Scientist: The target is Transcription factor Pcc1, from Candidatus Woesearchaeota archaeon.
Target sequence: MNYHAEITIKKDIENLYKSFLPEIASTPRAIINLKKTDNKLKFIIEAQDSVALRAILNSITKLLDVYEKVQK
Starting binder sequence: QNVTAELVSKNGIEITQPPERLSDNTLLLEMDFSKSFMKQFEVRFSMPGYKTKTVPSKDFSFYDDDDDDDDDDDDGYGYYTAEVTLEN

Folding the sequences together gives this model.
Amino acid sequence: MNYHAEITIKKDIENLYKSFLPEIASTPRAIINLKKTDNKLKFIIEAQDSVALRAILNSITKLLDVYEKVQK
Amino acid sequence: QNVTAELVSKNGIEITQPPERLSDNTLLLEMDFSKSFMKQFEVRFSMPGYKTKTVPSKDFSFYDDDDDDDDDDDDGYGYYTAEVTLEN
């Protein structure tokens, strides 16, 4: 797959991991890997084309936006 | 080739993604964000052979669909774009 993106989050790691884990769905055009470390949560996204990559990024960032608005 | 756009915020979120290359020195990045979510970021464009260019969120072009209705608390989603020309 020729398109690579990463989202790195350094806050609320356990809560976001639990929230996103059931929402991760790979498609024929894109693979999403969610990794948790000591101090960060990372999405690693590989996609066949830019349209698939953008769709996945938008899905994740929309959920992050909602999370930030609700948490406070 | 390492053509990247890095969205960096003070809120502990970083996004790295490939922009679209329109020409030898012109890049395009498109995003669907709410206004409040977009405001946290600045974007760093990098391409080998060119100086890194940083674009704050206020310099992105924004499409807003409320051209006739002034929503007083709107944090609606919009379509943000930046077309940047890099310099050697």
The structures and effects discussed here are all computed from models of the interface; none comes from an experiment. The first step combines N11L in a loop, Q17E on strand 2 and F37Y on helix 1. How does it fare?

Colleague: It falls far behind the starting design in the prediction, so the start remains the incumbent. N11 had a backbone H-bond to the target's K11; L11 only grazes K11 and E68. E17 still lies against L57, as Q17 did. F37 covered T61, L64, D65 and E68, but Y37 keeps only L64 and D65. The binder's D32 also loses its salt bridge with R54. The lost contacts may contribute, but the three replacements can't be separated.

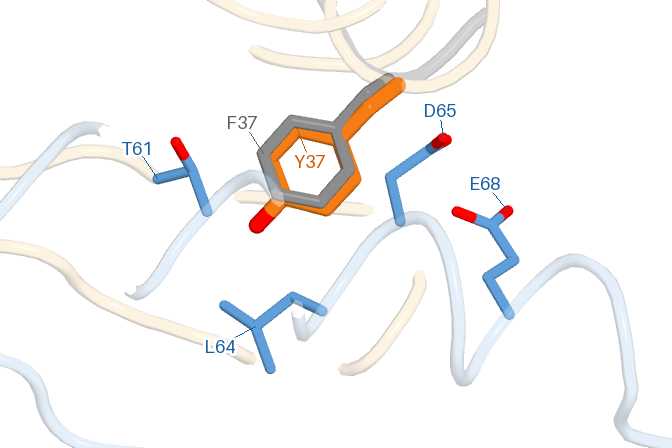
Close-up of F37Y, with the old side chain in gray, the new one in orange and the target's T61, L64, D65 and E68 in blue. Each close-up shows one of several predicted models, with close polar atoms joined by dashes; the text counts only contacts that most of the models share.

Scientist: Next is V3A, in a loop near the start of the binder.

Colleague: The predicted effect is close to nil, and the incumbent stays. Neither V3 nor A3 has a steady contact with the target, which probably explains why trimming the side chain matters so little. Y77 does lose its H-bond to the backbone of the target's K62, without a visible penalty.

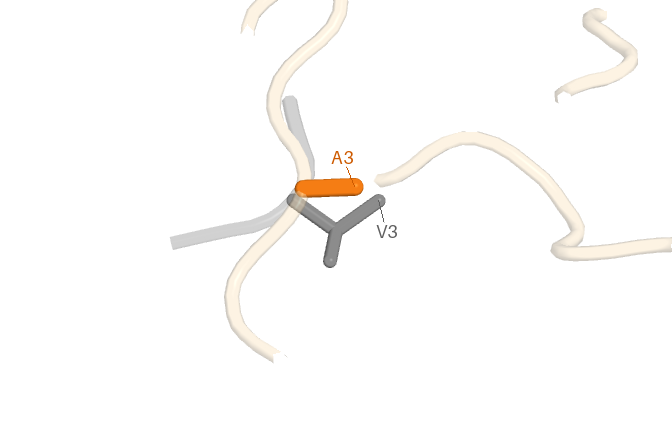
Close-up of V3A, where no target residue is close enough to be drawn.

Scientist: What about G12W, which puts a large aromatic side chain on strand 2?

Colleague: It ranks level with the incumbent, which is kept. The backbone pairing between residue 12 and the target's K10 survives. W12 adds contacts with I9, K11, L64, Y67 and E68, including an H-bond to E68. Elsewhere, N11 loses its backbone H-bond to K11, E30 moves off R54, and Y77 loses its bond to K62. The gains and losses may simply offset each other.

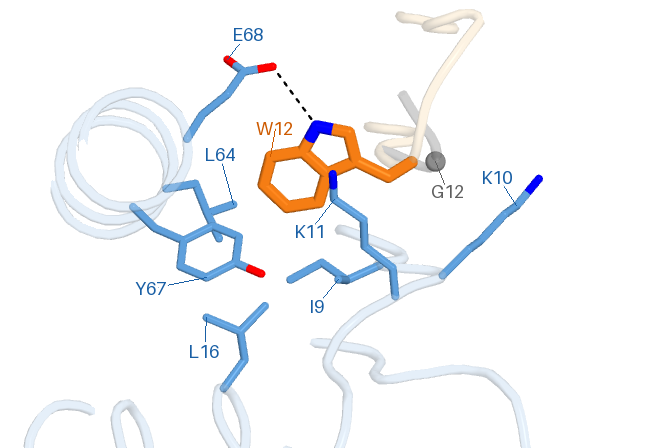
Close-up of G12W with the target's I9, K10, K11, L16, L64, Y67 and E68.

Scientist: Now M31K, on strand 4.

Colleague: This replacement is predicted to improve binding, so M31K is carried forward in the new incumbent. M31 lightly touched the target's R54, whereas K31 sits lightly near L57 and N58. I13 gains contact with L64, but E30 and D32 lose contacts with R54, including D32's salt bridge, and D32 also leaves N58. On balance, these contacts don't explain the gain.

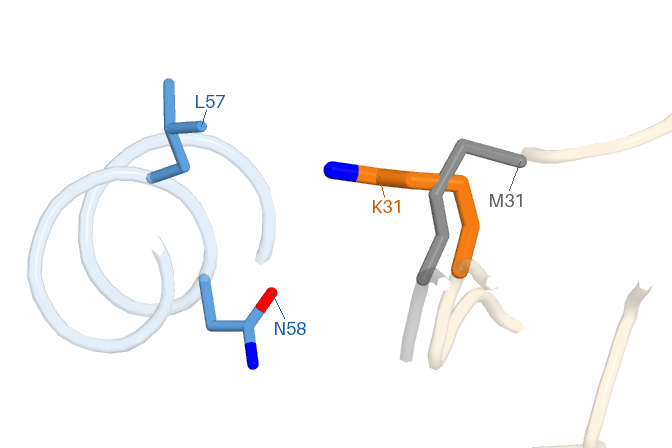
Close-up of M31K with the target's L57 and N58.

Scientist: With K31 in place, the next step joins G12D on strand 2, F37L on helix 1 and Y77L on strand 8.

Colleague: The modelled interaction gets much weaker, and the incumbent holds. D12 keeps the backbone bond with K10 and touches that residue. L77 reaches N58, T61 and K62, where Y77 only brushed K62, and D32 regains its contacts with R54 and N58. But L37 keeps only D65, losing L64 and E68; I13 leaves K11 and L64, and S34 loses its H-bond to K69. Leucine's smaller, non-aromatic side chain may cover the target helix less well, though the step doesn't isolate it.

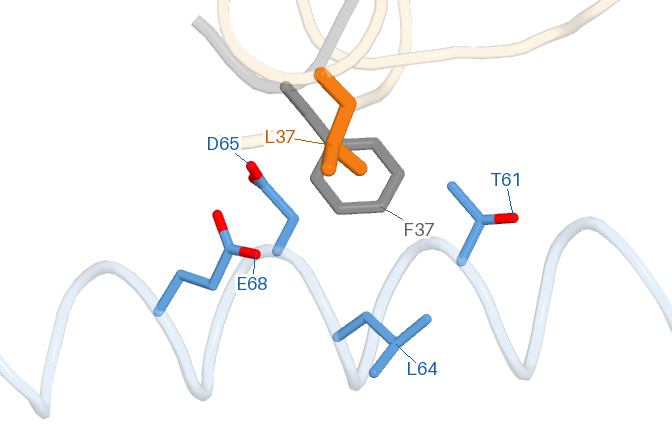
Close-up of F37L with the target's T61, L64, D65 and E68.

Scientist: Then Q17M alone, on strand 2, facing the target's L57?

Colleague: It comes out behind in the prediction, and Q17 stays. M17 still rests against L57, and K31 gains an H-bond to N58. Against that, I13 loses L64 and S36 loses an H-bond to K69. Nothing at position 17 itself accounts for the drop.

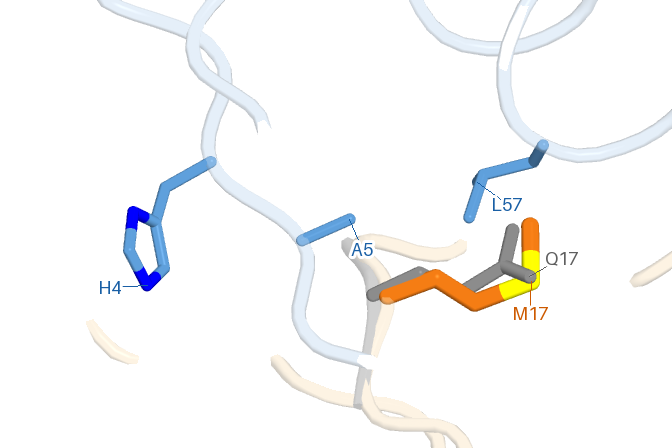
Close-up of Q17M with the target's H4, A5 and L57.

Scientist: The next step has E14R on strand 2, with F37L and K39R on helix 1.

Colleague: Together they are predicted to impair binding severely, so none is kept. R14 retains the backbone pairing with the target's T8, and residue 39 has no steady target contact before or after. L37 again keeps only D65 of F37's three neighbors. I13 shifts from K11 and L64 to I9, and S34 loses K69. The reduced coverage by L37 is a plausible factor, not a proven one.

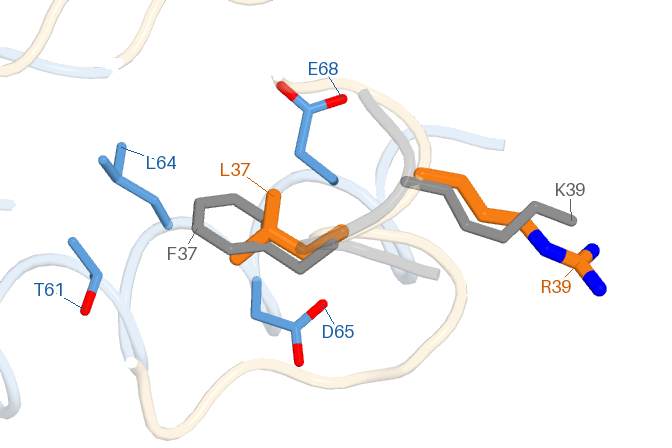
Close-up of F37L and K39R with the target's T61, L64, D65 and E68.

Scientist: And Q40M, further along helix 1?

Colleague: The prediction barely moves, and the incumbent stays. Q40 made an H-bond to the target's E68; M40 lies against the same residue instead. I13 trades K11 and L64 for E68, while S34 gains a backbone H-bond to D65. One kind of contact may be standing in for another.

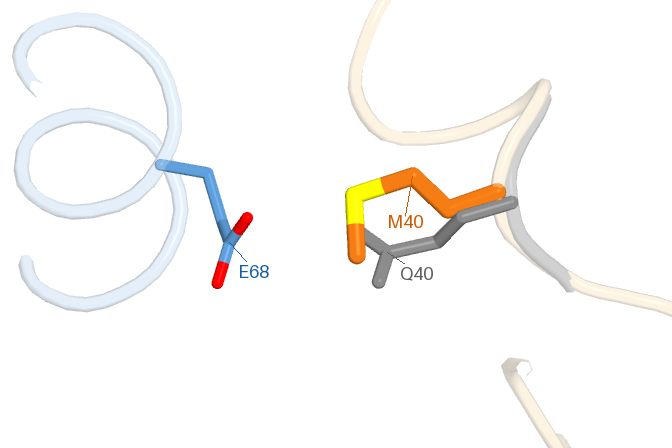
Close-up of Q40M with the target's E68.

Scientist: The following step is I13K and E14Q on strand 2, plus Q40R on helix 1.

Colleague: It ranks far lower than the incumbent, which is retained. The model no longer places the binder reliably, so the new contacts can't be read. Before, I13 touched K11 and L64, E14 paired with T8 through the backbone, and Q40 bonded to E68. I13K puts a positive charge where the target already has K11, which may hurt, but the replacements weren't separated.

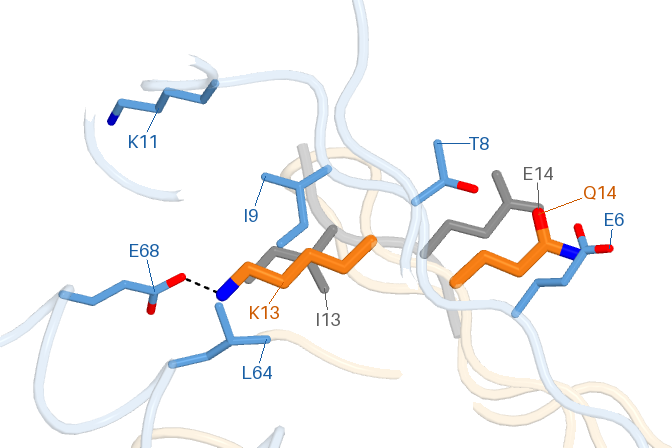
Close-up of I13K and E14Q with the target's E6, T8, I9, K11, L64 and E68.

Scientist: Now N11D in the loop, I13V on strand 2 and F33M on strand 4.

Colleague: The predicted effect is negative, though not drastic, and the incumbent stands. D11 gains a salt bridge with the target's K11 but sits near the like-charged E68. V13 touches I9 rather than K11 and L64, and M33 stays on T61 as F33 did. Repulsion from E68 could offset the new attraction, but no single replacement can be blamed.

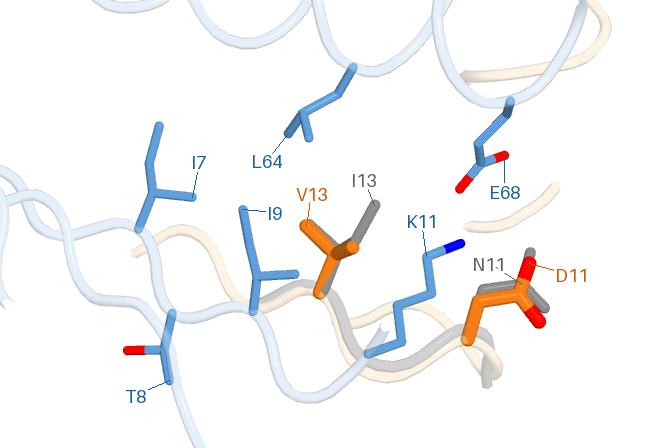
Close-up of I13V and N11D with the target's I7, T8, I9, K11, L64 and E68.

Scientist: What happens with E14M on strand 2, F33S on strand 4 and Y77I on strand 8?

Colleague: The modelled interaction gets far weaker, and the whole binder shifts on the target; the incumbent remains. E14's backbone bond with T8 gives way to M14 touching L63. S33 has no steady contact where F33 covered T61, and I77 leaves K62 for a faint contact with K18. I13 loses K11 and L64, and S36 loses K69. Serine may be too small to replace the phenylalanine ring, but the shift blurs any assignment.

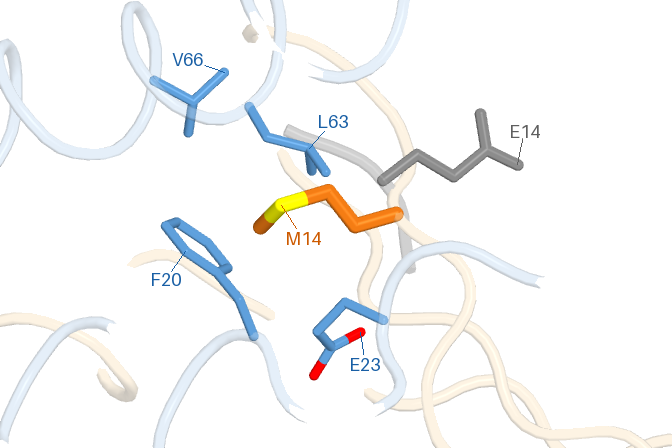
Close-up of E14M, with the old binder laid onto the new pose and the target's F20, E23, L63 and V66.

Scientist: E14P by itself, then?

Colleague: It is predicted to impair binding badly, and E14 stays. E14 pairs with the target's T8, backbone to backbone; with P14, the model finds no dependable placement. Proline's ring closes onto its own backbone, which probably makes it a poor fit for a paired strand. Here the loss belongs to a single replacement.

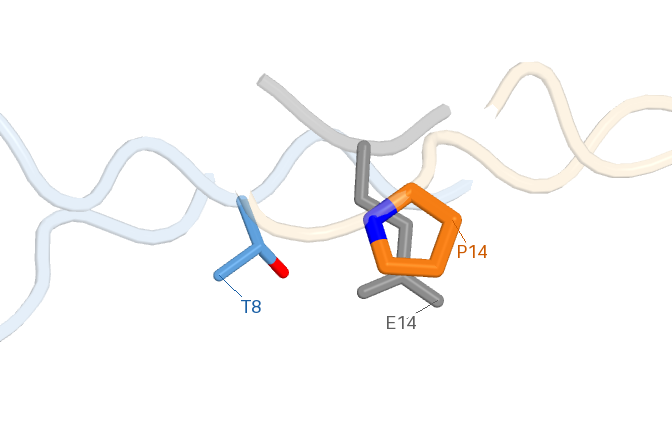
Close-up of E14P, with the variant laid onto the earlier design's pose and the target's T8.

Scientist: P18Y, in the loop just after strand 2?

Colleague: It lands far behind the incumbent in the prediction, so P18 is kept. P18 sits against the target's L53, while Y18 turns up against H4, and S36 loses its H-bond to K69. Tyrosine is much bulkier than proline and may not fit in the same place.

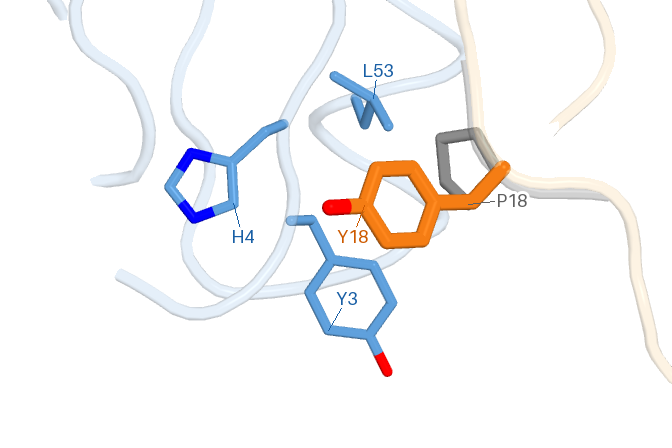
Close-up of P18Y with the target's Y3, H4 and L53.

Scientist: Position 17 again, this time Q17L.

Colleague: It ranks lower than the incumbent, so Q17 remains. L17 still contacts the target's L57, and K31 gains an H-bond to N58, but I13 loses L64. As with Q17M, the contact at 17 survives and doesn't explain the weaker prediction.

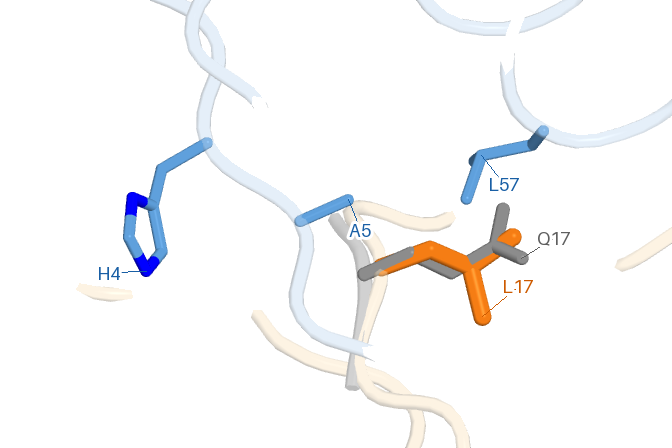
Close-up of Q17L with the target's H4, A5 and L57.

Scientist: Next come I13V and T16R on strand 2, with Q40S on helix 1.

Colleague: The step makes no clear difference to predicted binding, and the incumbent stays. V13 only skims I7, T8, L64 and E68. R16 keeps the backbone pairing with the target's E6. S40 loses Q40's bond to E68, but N11 now makes an H-bond to E68, which may compensate.

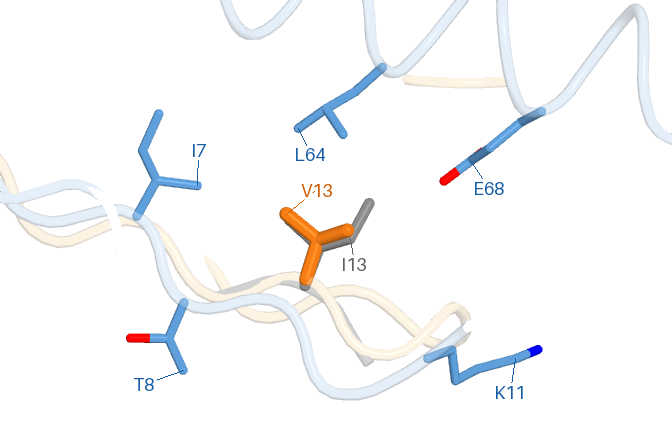
Close-up of I13V with the target's I7, T8, K11, L64 and E68.

Scientist: And S34P, on strand 4?

Colleague: The modelled interaction gets weaker, and S34 is kept. S34 has H-bonds to the target's D65 and K69; P34 merely touches D65. D32 gains an H-bond to N58, but I13 leaves K11 and L64, and S36 loses K69. A likely reason is that proline's nonpolar side chain can't replace serine's H-bonds.

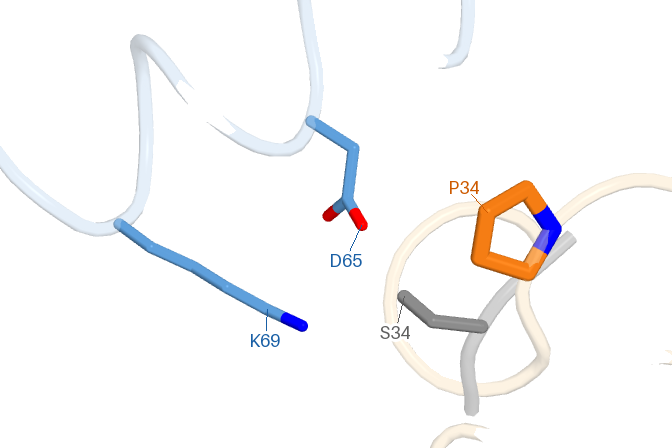
Close-up of S34P with the target's D65 and K69.

Scientist: Then three on strand 2 at once: G12H, E14L and I15V.

Colleague: The prediction drops sharply, and the incumbent holds. G12 and E14 had backbone bonds with the target's K10 and T8, and I15 rested on I7. The model can't place the variant with confidence, so its contacts explain nothing, and the blame can't be divided.

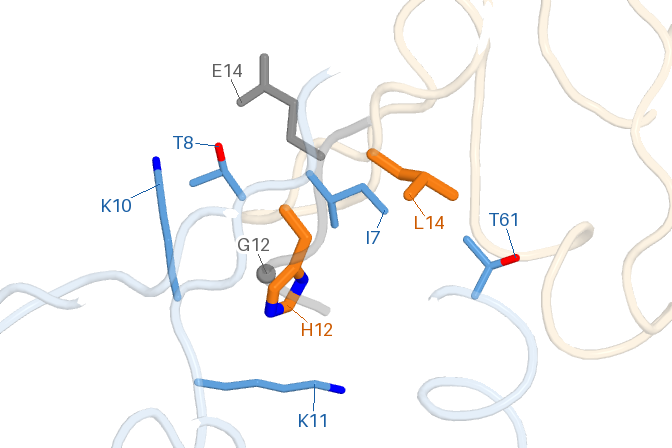
Close-up of G12H and E14L, with the variant laid onto the earlier design's pose and the target's I7, T8, K10, K11 and T61.

Scientist: Now I13L and T16R on strand 2, with P18S in the loop.

Colleague: It comes out even with the incumbent, which stays. L13 keeps L64 but loses K11, and R16 still pairs with E6. S18 leaves L53 for Y3 and H4, making H-bonds to H4's backbone. Q17 gains A5, E20 bonds to S50, and S36 loses K69. The new bonds may make up for the lost contacts.

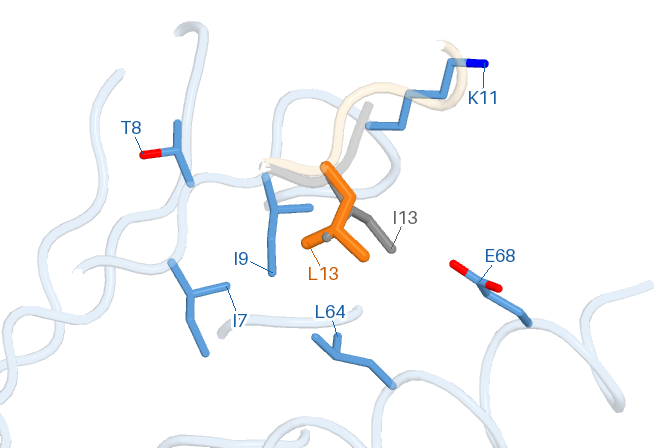
Close-up of I13L with the target's I7, T8, I9, K11, L64 and E68.

Scientist: Another step returns to Q17M, now with D64P on strand 7 and D69Y in a loop.

Colleague: This one is predicted to improve binding, and all three replacements are carried forward. M17 stays on the target's L57. K31 now rests on L57 and bonds to N58 and T61, though I13 loses L64. Residues 64 and 69 have no steady target contact before or after. Since Q17M alone ranked lower, the gain depends on D64P, D69Y or the combination. Both thin out a long run of aspartates, which may ease repulsion within the binder.

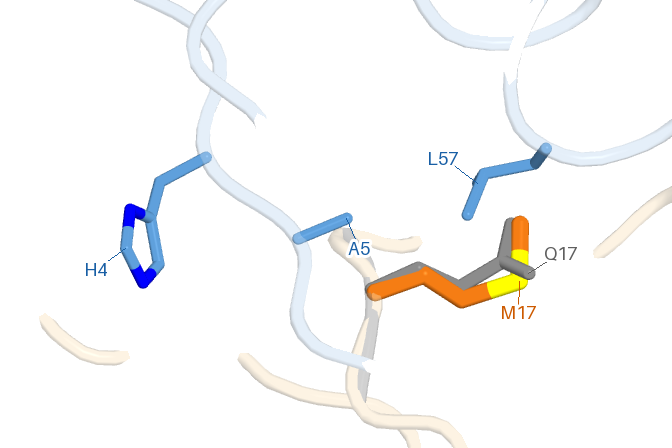
Close-up of Q17M with the target's H4, A5 and L57.

Scientist: So which design finishes on top?

Colleague: The one carrying M31K, Q17M, D64P and D69Y, which ranks far above the start in the prediction.
Final binder sequence: QNVTAELVSKNGIEITMPPERLSDNTLLLEKDFSKSFMKQFEVRFSMPGYKTKTVPSKDFSFYPDDDDYDDDDDDGYGYYTAEVTLEN

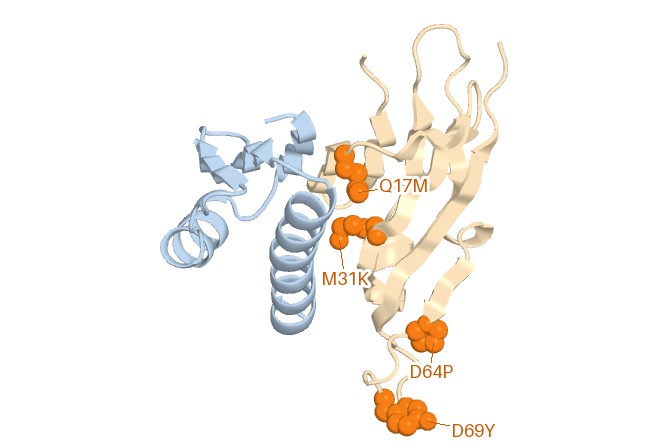
The whole final complex, with the target in pale blue, the binder in pale orange and the side chains that differ from the start as orange spheres.

Scientist: What does this target want from a binder?

Colleague: The predictions favor a strand that pairs with the target's edge: binder G12, E14 and T16 bond through their backbones to K10, T8 and E6. Proline at 14 is the clearest thing to avoid, and every other replacement there sat in a step that ranked far lower. T16R appears only in neutral steps. W12 is tolerated alone. At 13, nonpolar V or L can pass, while K appears only in a heavily losing step.

Toward the target's helices, the models favor keeping F33 on T61 and F37 on L64, D65 and E68. Y or L at 37 always came with a large loss, though never alone. S34 should stay polar for D65 and K69. Acidic E30, D32 and D75 match R54 and K69, though none was tested by replacement. K31 suits the stretch around L57, N58 and T61. Position 40 is more forgiving, since M is neutral alone.

At 18, avoid a bulky tyrosine; serine passes in a mixed step. At 17, M or L alone is unfavorable, and M pays off only alongside D64P and D69Y. So residues away from the interface deserve attention too, even when the contacts can't say why.